# Side-chain swaps in a minibinder against a cupin domain

A site that mixes exposed hydrocarbon with charged groups poses two chemical problems at once. A binder must cover the nonpolar surface closely, yet any polar group it shields from water needs a new partner. The target here, a cupin type-2 domain-containing protein from Enterobacterales, presented such a site.

Target sequence: MIEFAKFSTENAEKDEAVGIAIRQLIGSADLNAYATFIAAGKKVGCHGHGNGDEWYIILSGEGEIWTGDIISGTVNDIKSETFTKGCIFCIHQNTAHQLKARSDVELIFLCPDAHLTHDRVGFNDLCQ

Starting binder sequence: RIYRLLPSEDPDAENRDFENILRQLIELLKKVKDPSTRKVLESVIQITKEYAKERGYEIVIVAD

Modelled complex:
Amino acid sequence: MIEFAKFSTENAEKDEAVGIAIRQLIGSADLNAYATFIAAGKKVGCHGHGNGDEWYIILSGEGEIWTGDIISGTVNDIKSETFTKGCIFCIHQNTAHQLKARSDVELIFLCPDAHLTHDRVGFNDLCQ
Amino acid sequence: RIYRLLPSEDPDAENRDFENILRQLIELLKKVKDPSTRKVLESVIQITKEYAKERGYEIVIVAD
Repeated sequence: MIEFAKFSTENAEKDEAVGIAIRQLIGSADLNAYATFIAAGKKVGCHGHGNGDEWYIILSGEGEIWTGDIISGTVNDIKSETFTKGCIFCIHQNTAHQLKARSDVELIFLCPDAHLTHDRVGFNDLCQ
Repeated sequence: RIYRLLPSEDPDAENRDFENILRQLIELLKKVKDPSTRKVLESVIQITKEYAKERGYEIVIVAD
């Protein structure tokens, strides 16, 4: 068990595919937890995954989460929800998603390692 | 069962934000069987508690 795991984006590495810096907090064979800080006004690159869930835990700030169903390589049924501190939500497989920060946002997201490596497909922006 | 101490601001509003996160993570933990995944979720719960505590919020989640 990892002792003294603490929320921190210190030494976070920029993920150029989505345009945010990410730090792994803790991990296992099947699930990792990552910290990120997203500056007010920033849009995270829209992307989706073929396998597994991705959980988001909003520790501070507010923004929008945009989603759409991926069907045959296209994004359908686009929806949006606002989030604030205290929200937790899950993005299921085959769902394009894009986060836009309205304020500075600190969050933890949980996903398999593959979601940051080979199980990731980019899409055009969903948000305005 | 949930208990709280007084923070420096409106405690009910701010405590409910972190309480909601912790409650949902605990519910998720109940559904997970894999020991290593459970340990990740337990660590995330602790990280969330410490995050809230550093900012002056007090969140107490009591198991039955």

The target's strands supplied nonpolar residues such as I26, W55, I57, L59 and I88, while its loops carried the charges of K6, D30 and K85. The 64-residue binder met this surface with two helices. In each round, a script applied one or more swaps to the best design so far. All structures and outcomes were computed rather than measured, so every effect on binding is a prediction.

## Round 1: E14I/L25P/E54V

Binder E14 and E54 formed salt bridges with target K85 and K6, respectively, and binder L25 lay against target I57 and I88. With all three swapped, predicted affinity was far lower, and the starting design was kept. The variant could not be placed reliably on the target. Proline probably disrupted the first helix, since it lacks a backbone amide hydrogen, but removing the acids may also have mattered.

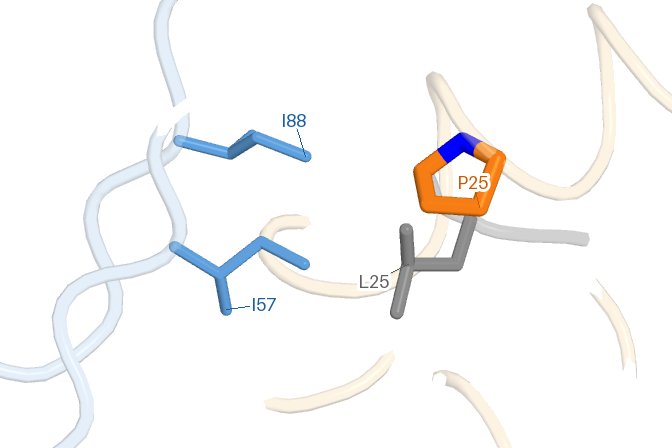
Binder L25P beside target I57 and I88, with the old side chain gray, the new one orange and target residues blue. These views use one predicted model apiece and draw its polar contacts as dashes; some don't hold up in repeat predictions, and the text doesn't count them.

## Round 2: V40T

In the second helix, binder V40 rested on target G27, S28 and L31. The calculation favored threonine, and the swap was carried forward. T40 touched target I26 and L31 and hydrogen-bonded to the L31 backbone, while binder S36 gained a bond to the backbone of target D30. Threonine resembles valine in shape but carries a hydroxyl, which probably suited a spot where nonpolar side chains adjoined accessible backbone.

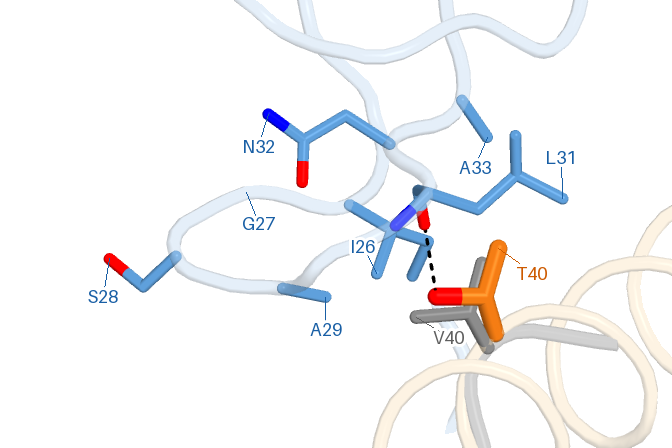
Binder V40T among target I26, G27, S28, A29, L31, N32 and A33.

## Round 3: R1S/L41R/E50W

Binder R1 grazed target C90 and H92, binder L41 just reached target L110, and binder E50 lay on target F4. The combination was strongly disfavored by the calculation and dropped. S1 had no lasting contact, R41 met target L31, and W50 met target K6. Binder S36 lost its bond to the target D30 backbone. A charge near leucines was a plausible cost, although no swap was tested alone.

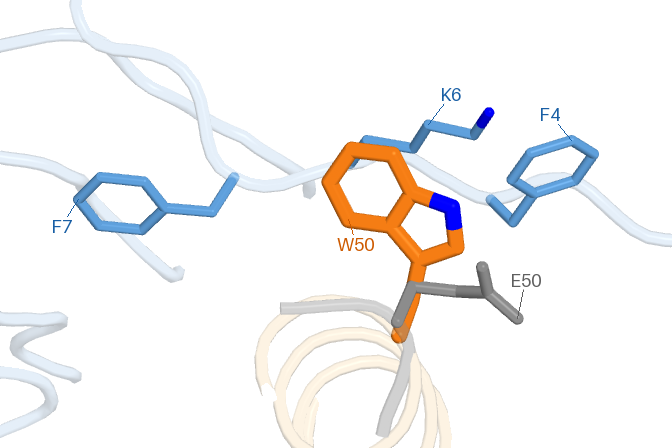
Binder E50W with target F4, K6 and F7.

## Round 4: F18Y/Q24E/T48V

Binder F18 brushed target L59 and K85, binder Q24 lay against target I88, and binder T48 only skimmed target L59. Predicted affinity was higher, and all three swaps were retained. V48 now sat against target L59, whereas Y18 and E24 made much the same contacts as their predecessors. Replacing a hydroxyl with a methyl beside a leucine may have improved the nonpolar fit, but the gain belonged to the set.

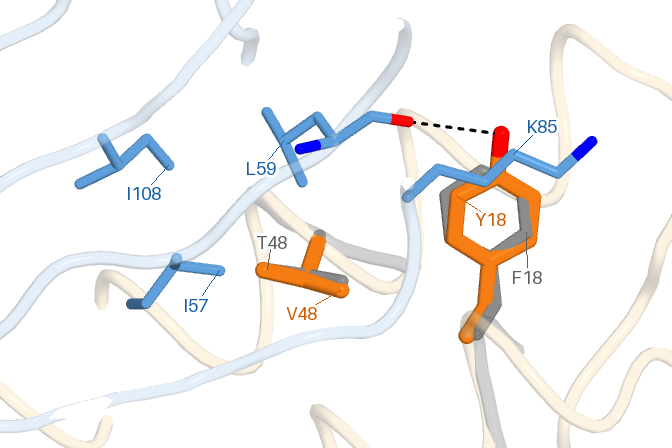
Binder F18Y and T48V with target I57, L59, K85 and I108.

## Round 5: L28D/E50V/Y51M

Binder L28 leaned on target W55, and binder E50 by now had no stable partner. Binder Y51 covered target F7 and L59 and hydrogen-bonded to target S60 and E106. The variant had much lower predicted affinity and was discarded. No dependable binding arrangement emerged. Aspartate would be costly to bury against tryptophan, and methionine lacks tyrosine's ring and hydroxyl, so either could have contributed.

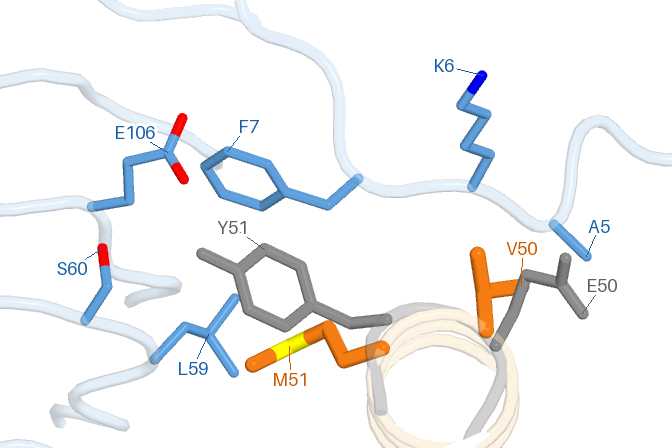
Binder Y51M and E50V, laid onto the earlier design's pose, with target A5, K6, F7, L59, S60 and E106.

## Round 6: L28M/D34G/Q46D

Binder L28 touched target W55, binder D34 sat near the like charge of target D30, and binder Q46 had no regular partner. Predicted affinity was essentially unchanged, so the swaps were not kept. M28 preserved the tryptophan contact, suggesting that another flexible nonpolar residue could serve there. G34 removed the like-charge pairing but formed no lasting contact itself.

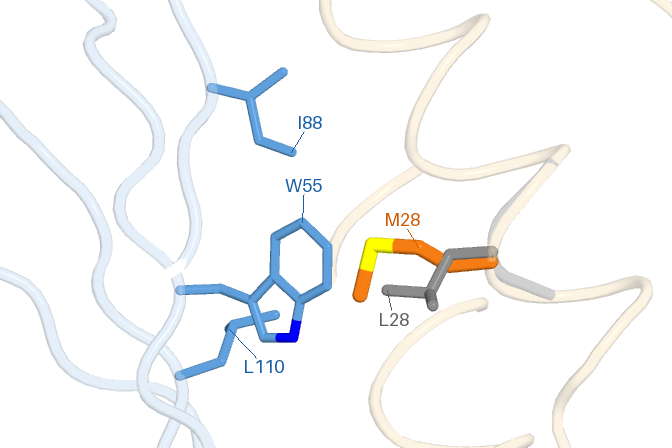
Binder L28M with target W55, I88 and L110.

## Round 7: E24V/T40N/V44Y

Binder E24 contacted target I88, and binder T40 engaged target I26 and L31. Binder V44 lay just within reach of target A33, I57, I108 and L110. The calculation strongly disfavored the swaps, which were set aside.

V24 still met target I88. Y44 contacted target I26, L31, A33 and L110 and hydrogen-bonded to the target backbone. N40 kept the backbone bond to target L31 but lost threonine's nonpolar contacts, and binder S43 left target I26. The bulky tyrosine may have made its contacts at its neighbors' expense.

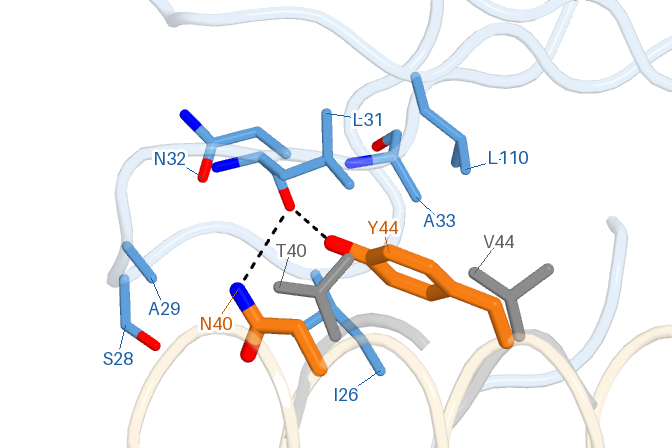
Binder V44Y and T40N among target I26, S28, A29, L31, N32, A33 and L110.

## Round 8: L25F

Binder L25, seated against target I57 and I88, was swapped alone. Predicted affinity was far lower, and leucine stayed. F25 kept both partners and reached target L110, but binder N20 lost its bond to the target G86 backbone, and binder I47 left target K6. The larger, rigid ring probably shifted how the helices sat.

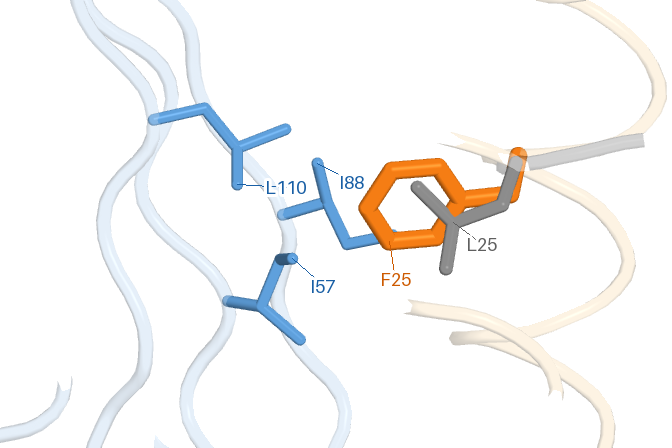
Binder L25F with target I57, I88 and L110.

## Round 9: E19R

Binder E19, in the first helix, had no persistent contact with the target. The calculation was indifferent to reversing its charge, and the best design so far stood. R19 also found no partner, which probably explained the lack of effect.

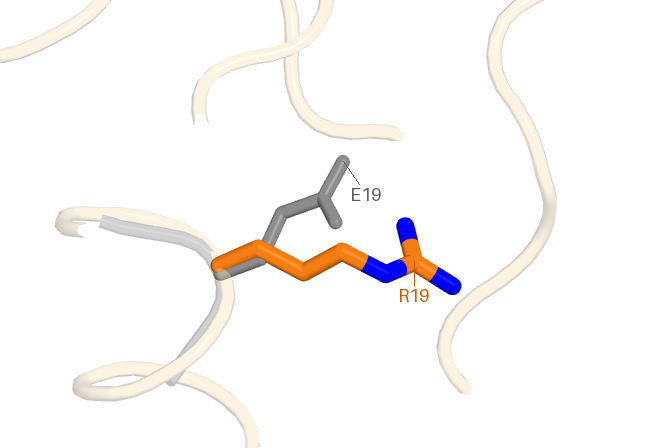
Binder E19R, with no target residue close enough to draw.

## Round 10: D17A/E19R/D34N

Binder D17 touched target G86 and formed a salt bridge with target K85. Binder E19 was unpartnered, and binder D34 lay near target D30. The swaps gave higher predicted affinity and were all carried forward.

A17 still touched target K85, and binder E14 regained a salt bridge to that lysine, lost in round 4. N34 hydrogen-bonded to target D30, plausibly turning repulsion into attraction. R19 remained unpartnered and had been neutral alone, so the other two swaps were the likelier contributors.

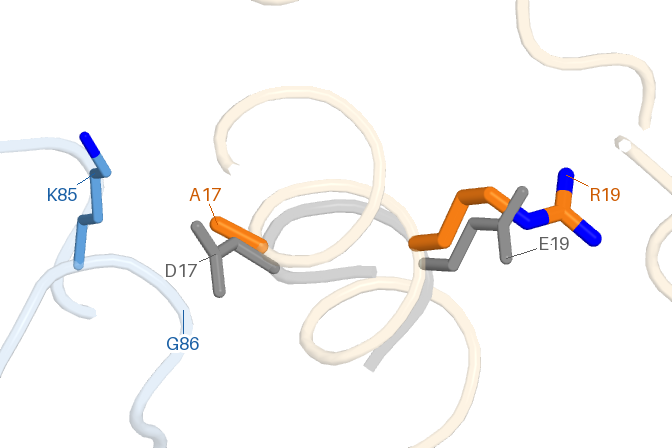
Binder D17A and E19R with target K85 and G86.

## Round 11: E14D/K53A/I61V

Binder E14 was paired with target K85, while binder K53 and I61 made no consistent contact. Predicted affinity came out lower, and the set was rejected. D14 kept the salt bridge, and neither A53 nor V61 engaged the target. The contacts did not explain the decline.

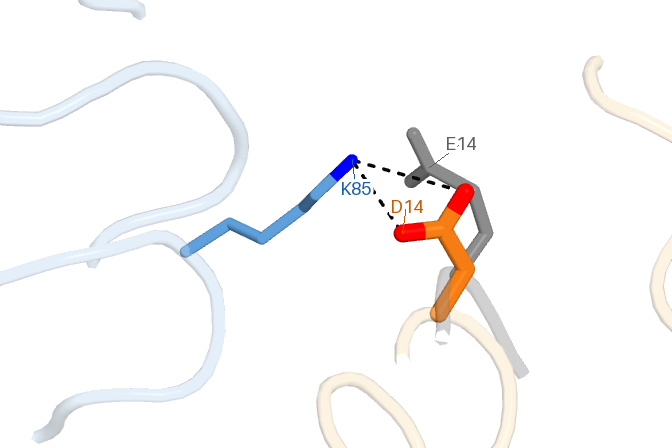
Binder E14D beside target K85.

## Round 12: T37I

Binder T37 rested on target L31. Isoleucine left predicted affinity about level and was not adopted. I37 touched target D30 as well as L31, and binder S36 and T40 gained hydrogen bonds to target S28, but T40 parted from target I26. These gains and losses may have offset one another.

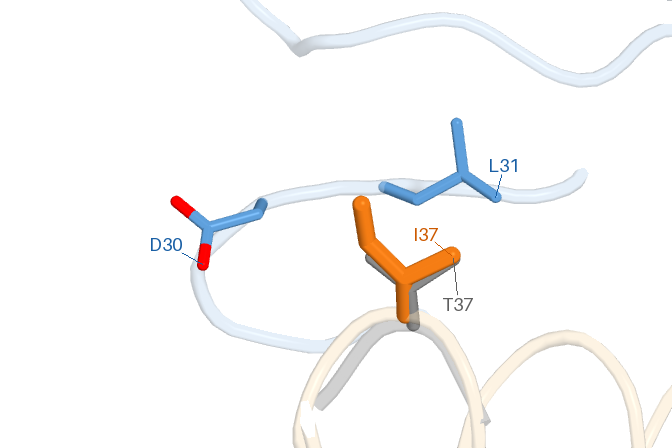
Binder T37I with target D30 and L31.

## Round 13: P11I

Binder P11 occupied a loop and had no steady partner on the target. The swap was neither favored nor disfavored by the calculation, and proline remained. I11 was likewise unengaged, so its hydrocarbon apparently had no target surface to cover.

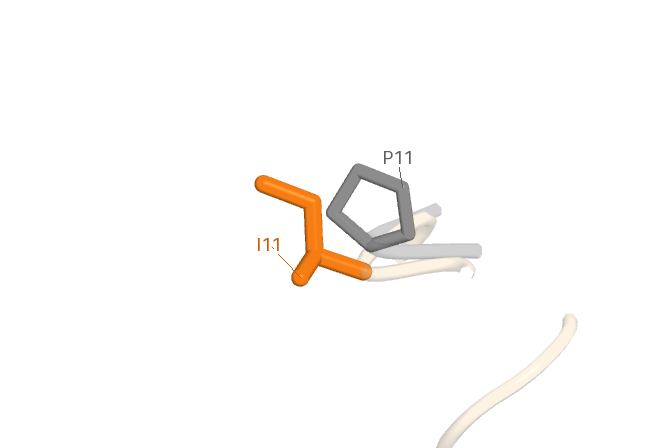
Binder P11I, with no target residue near enough to be shown.

## Round 14: E14D/T37I/E42I

Binder E14 bridged to target K85, binder T37 touched target L31, and binder E42 lacked a regular contact. Predicted affinity was again comparable, and nothing was retained. D14 held the salt bridge, I37 met target D30 and L31, and I42 found no partner. The result cautioned against blaming E14D alone for round 11.

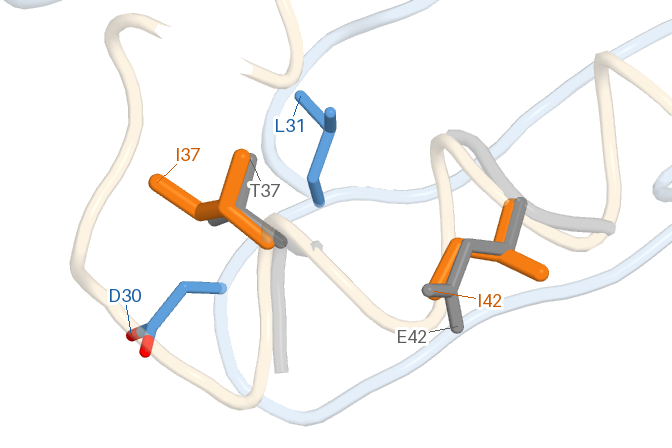
Binder T37I and E42I with target D30 and L31.

## Round 15: N20H/T37I/E50D

Binder N20 hydrogen-bonded to the backbone of target G86, binder T37 lay on target L31, and binder E50 grazed target A5. The calculation disfavored this set, and it was dropped. H20 only brushed target G86 and I88, D50 made no lasting contact, and I37 behaved as in round 12. Since T37I alone was neutral, losing asparagine's backbone bond was a reasonable, though unproven, explanation.

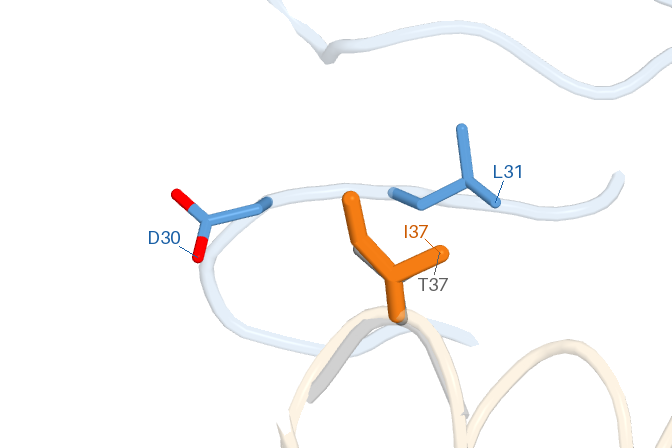
Binder T37I beside target D30 and L31.

## Round 16: S43Q/Y51R/E54D

Binder S43 touched target I26 and hydrogen-bonded to target E3. Binder Y51 covered target F7 and L59 while bonding to target E106, and binder E54 lay against target K6. No appreciable change in predicted affinity followed, and the swaps were left out.

Q43 kept the target I26 contact, while R51 and D54 formed salt bridges with target E106 and K6, respectively. These may have compensated for the loss of the ring contacts, of binder V48's contact with target L59, and of binder E14's salt bridge.

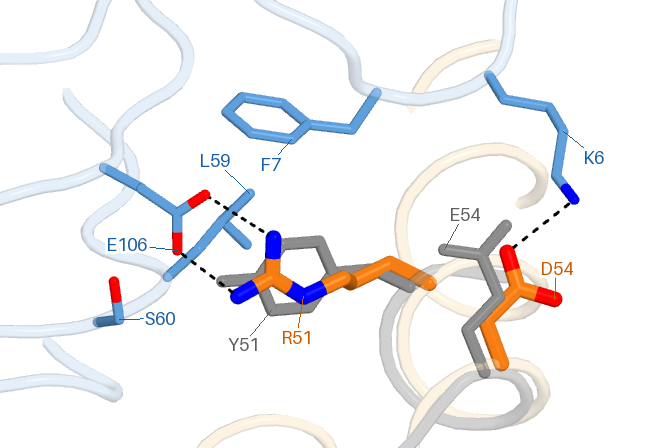
Binder Y51R and E54D with target K6, F7, L59, S60 and E106.

## Round 17: N15Y/S36G/T37I

Binder N15 had no stable partner, binder S36 bonded to the target D30 backbone, and binder T37 touched target L31. Predicted affinity was lower, so the variant was not kept. Y15 stayed unengaged, I37 met target D30 and L31, and the G36 backbone bonded to target S28. Glycine removed the serine hydroxyl and tends to loosen helices, either of which might have contributed.

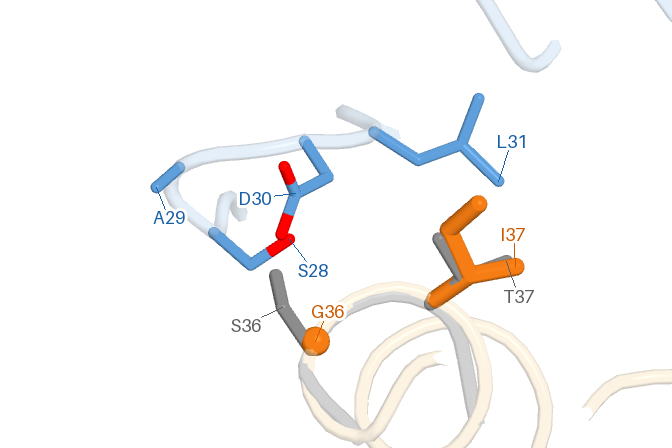
Binder S36G and T37I with target S28, A29, D30 and L31.

## The resulting design: D17A/F18Y/E19R/Q24E/D34N/V40T/T48V

The best design overall arose in round 10 and included the swaps from rounds 2 and 4. Its predicted affinity was far higher than that of the starting binder, and its interface was modeled with confidence.

Final binder sequence: RIYRLLPSEDPDAENRAYRNILRELIELLKKVKNPSTRKTLESVIQIVKEYAKERGYEIVIVAD

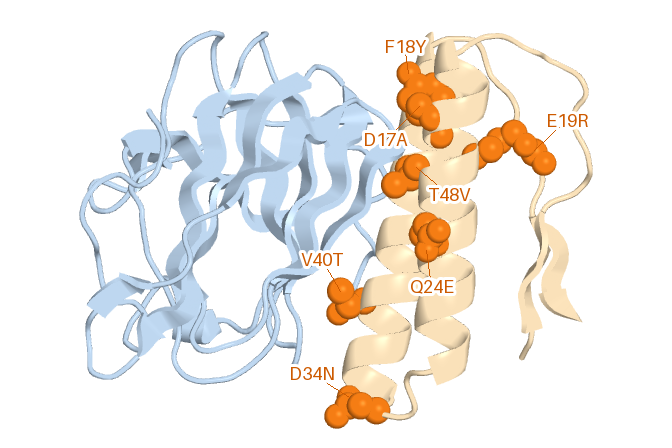
The whole final complex, with the target pale blue, the binder pale orange and side chains that differ from the start as orange spheres.

## What this target wants from a binder

The predictions favored a nonpolar center built from moderately sized aliphatic side chains. Binder I21, L25 and L28 together covered target W55, I57 and I88, binder I47 lay on target A5, F7 and L25, and binder V48 met target L59. Binder Y51 combined a ring against target F7 and L59 with a hydrogen bond to target E106, although arginine was tolerated there in one combination.

Around this center, the calculations favored small, neutral hydrogen-bonding residues. Threonine at binder position 40, bonded to the target L31 backbone, was the only gain traced to a single swap. Binder N20 and S36 also bonded to target backbone, binder N34 offered an amide to target D30, and an acid at binder position 14 paired with target K85.

The clearest thing to avoid, on these predictions, was phenylalanine at binder position 25. Proline at that position, charges at binder positions 28 and 41, and tyrosine at binder position 44 were also suspect, though each appeared only within a strongly disfavored set. Added contacts did not reliably raise predicted affinity, and single swaps away from the interface left it about the same.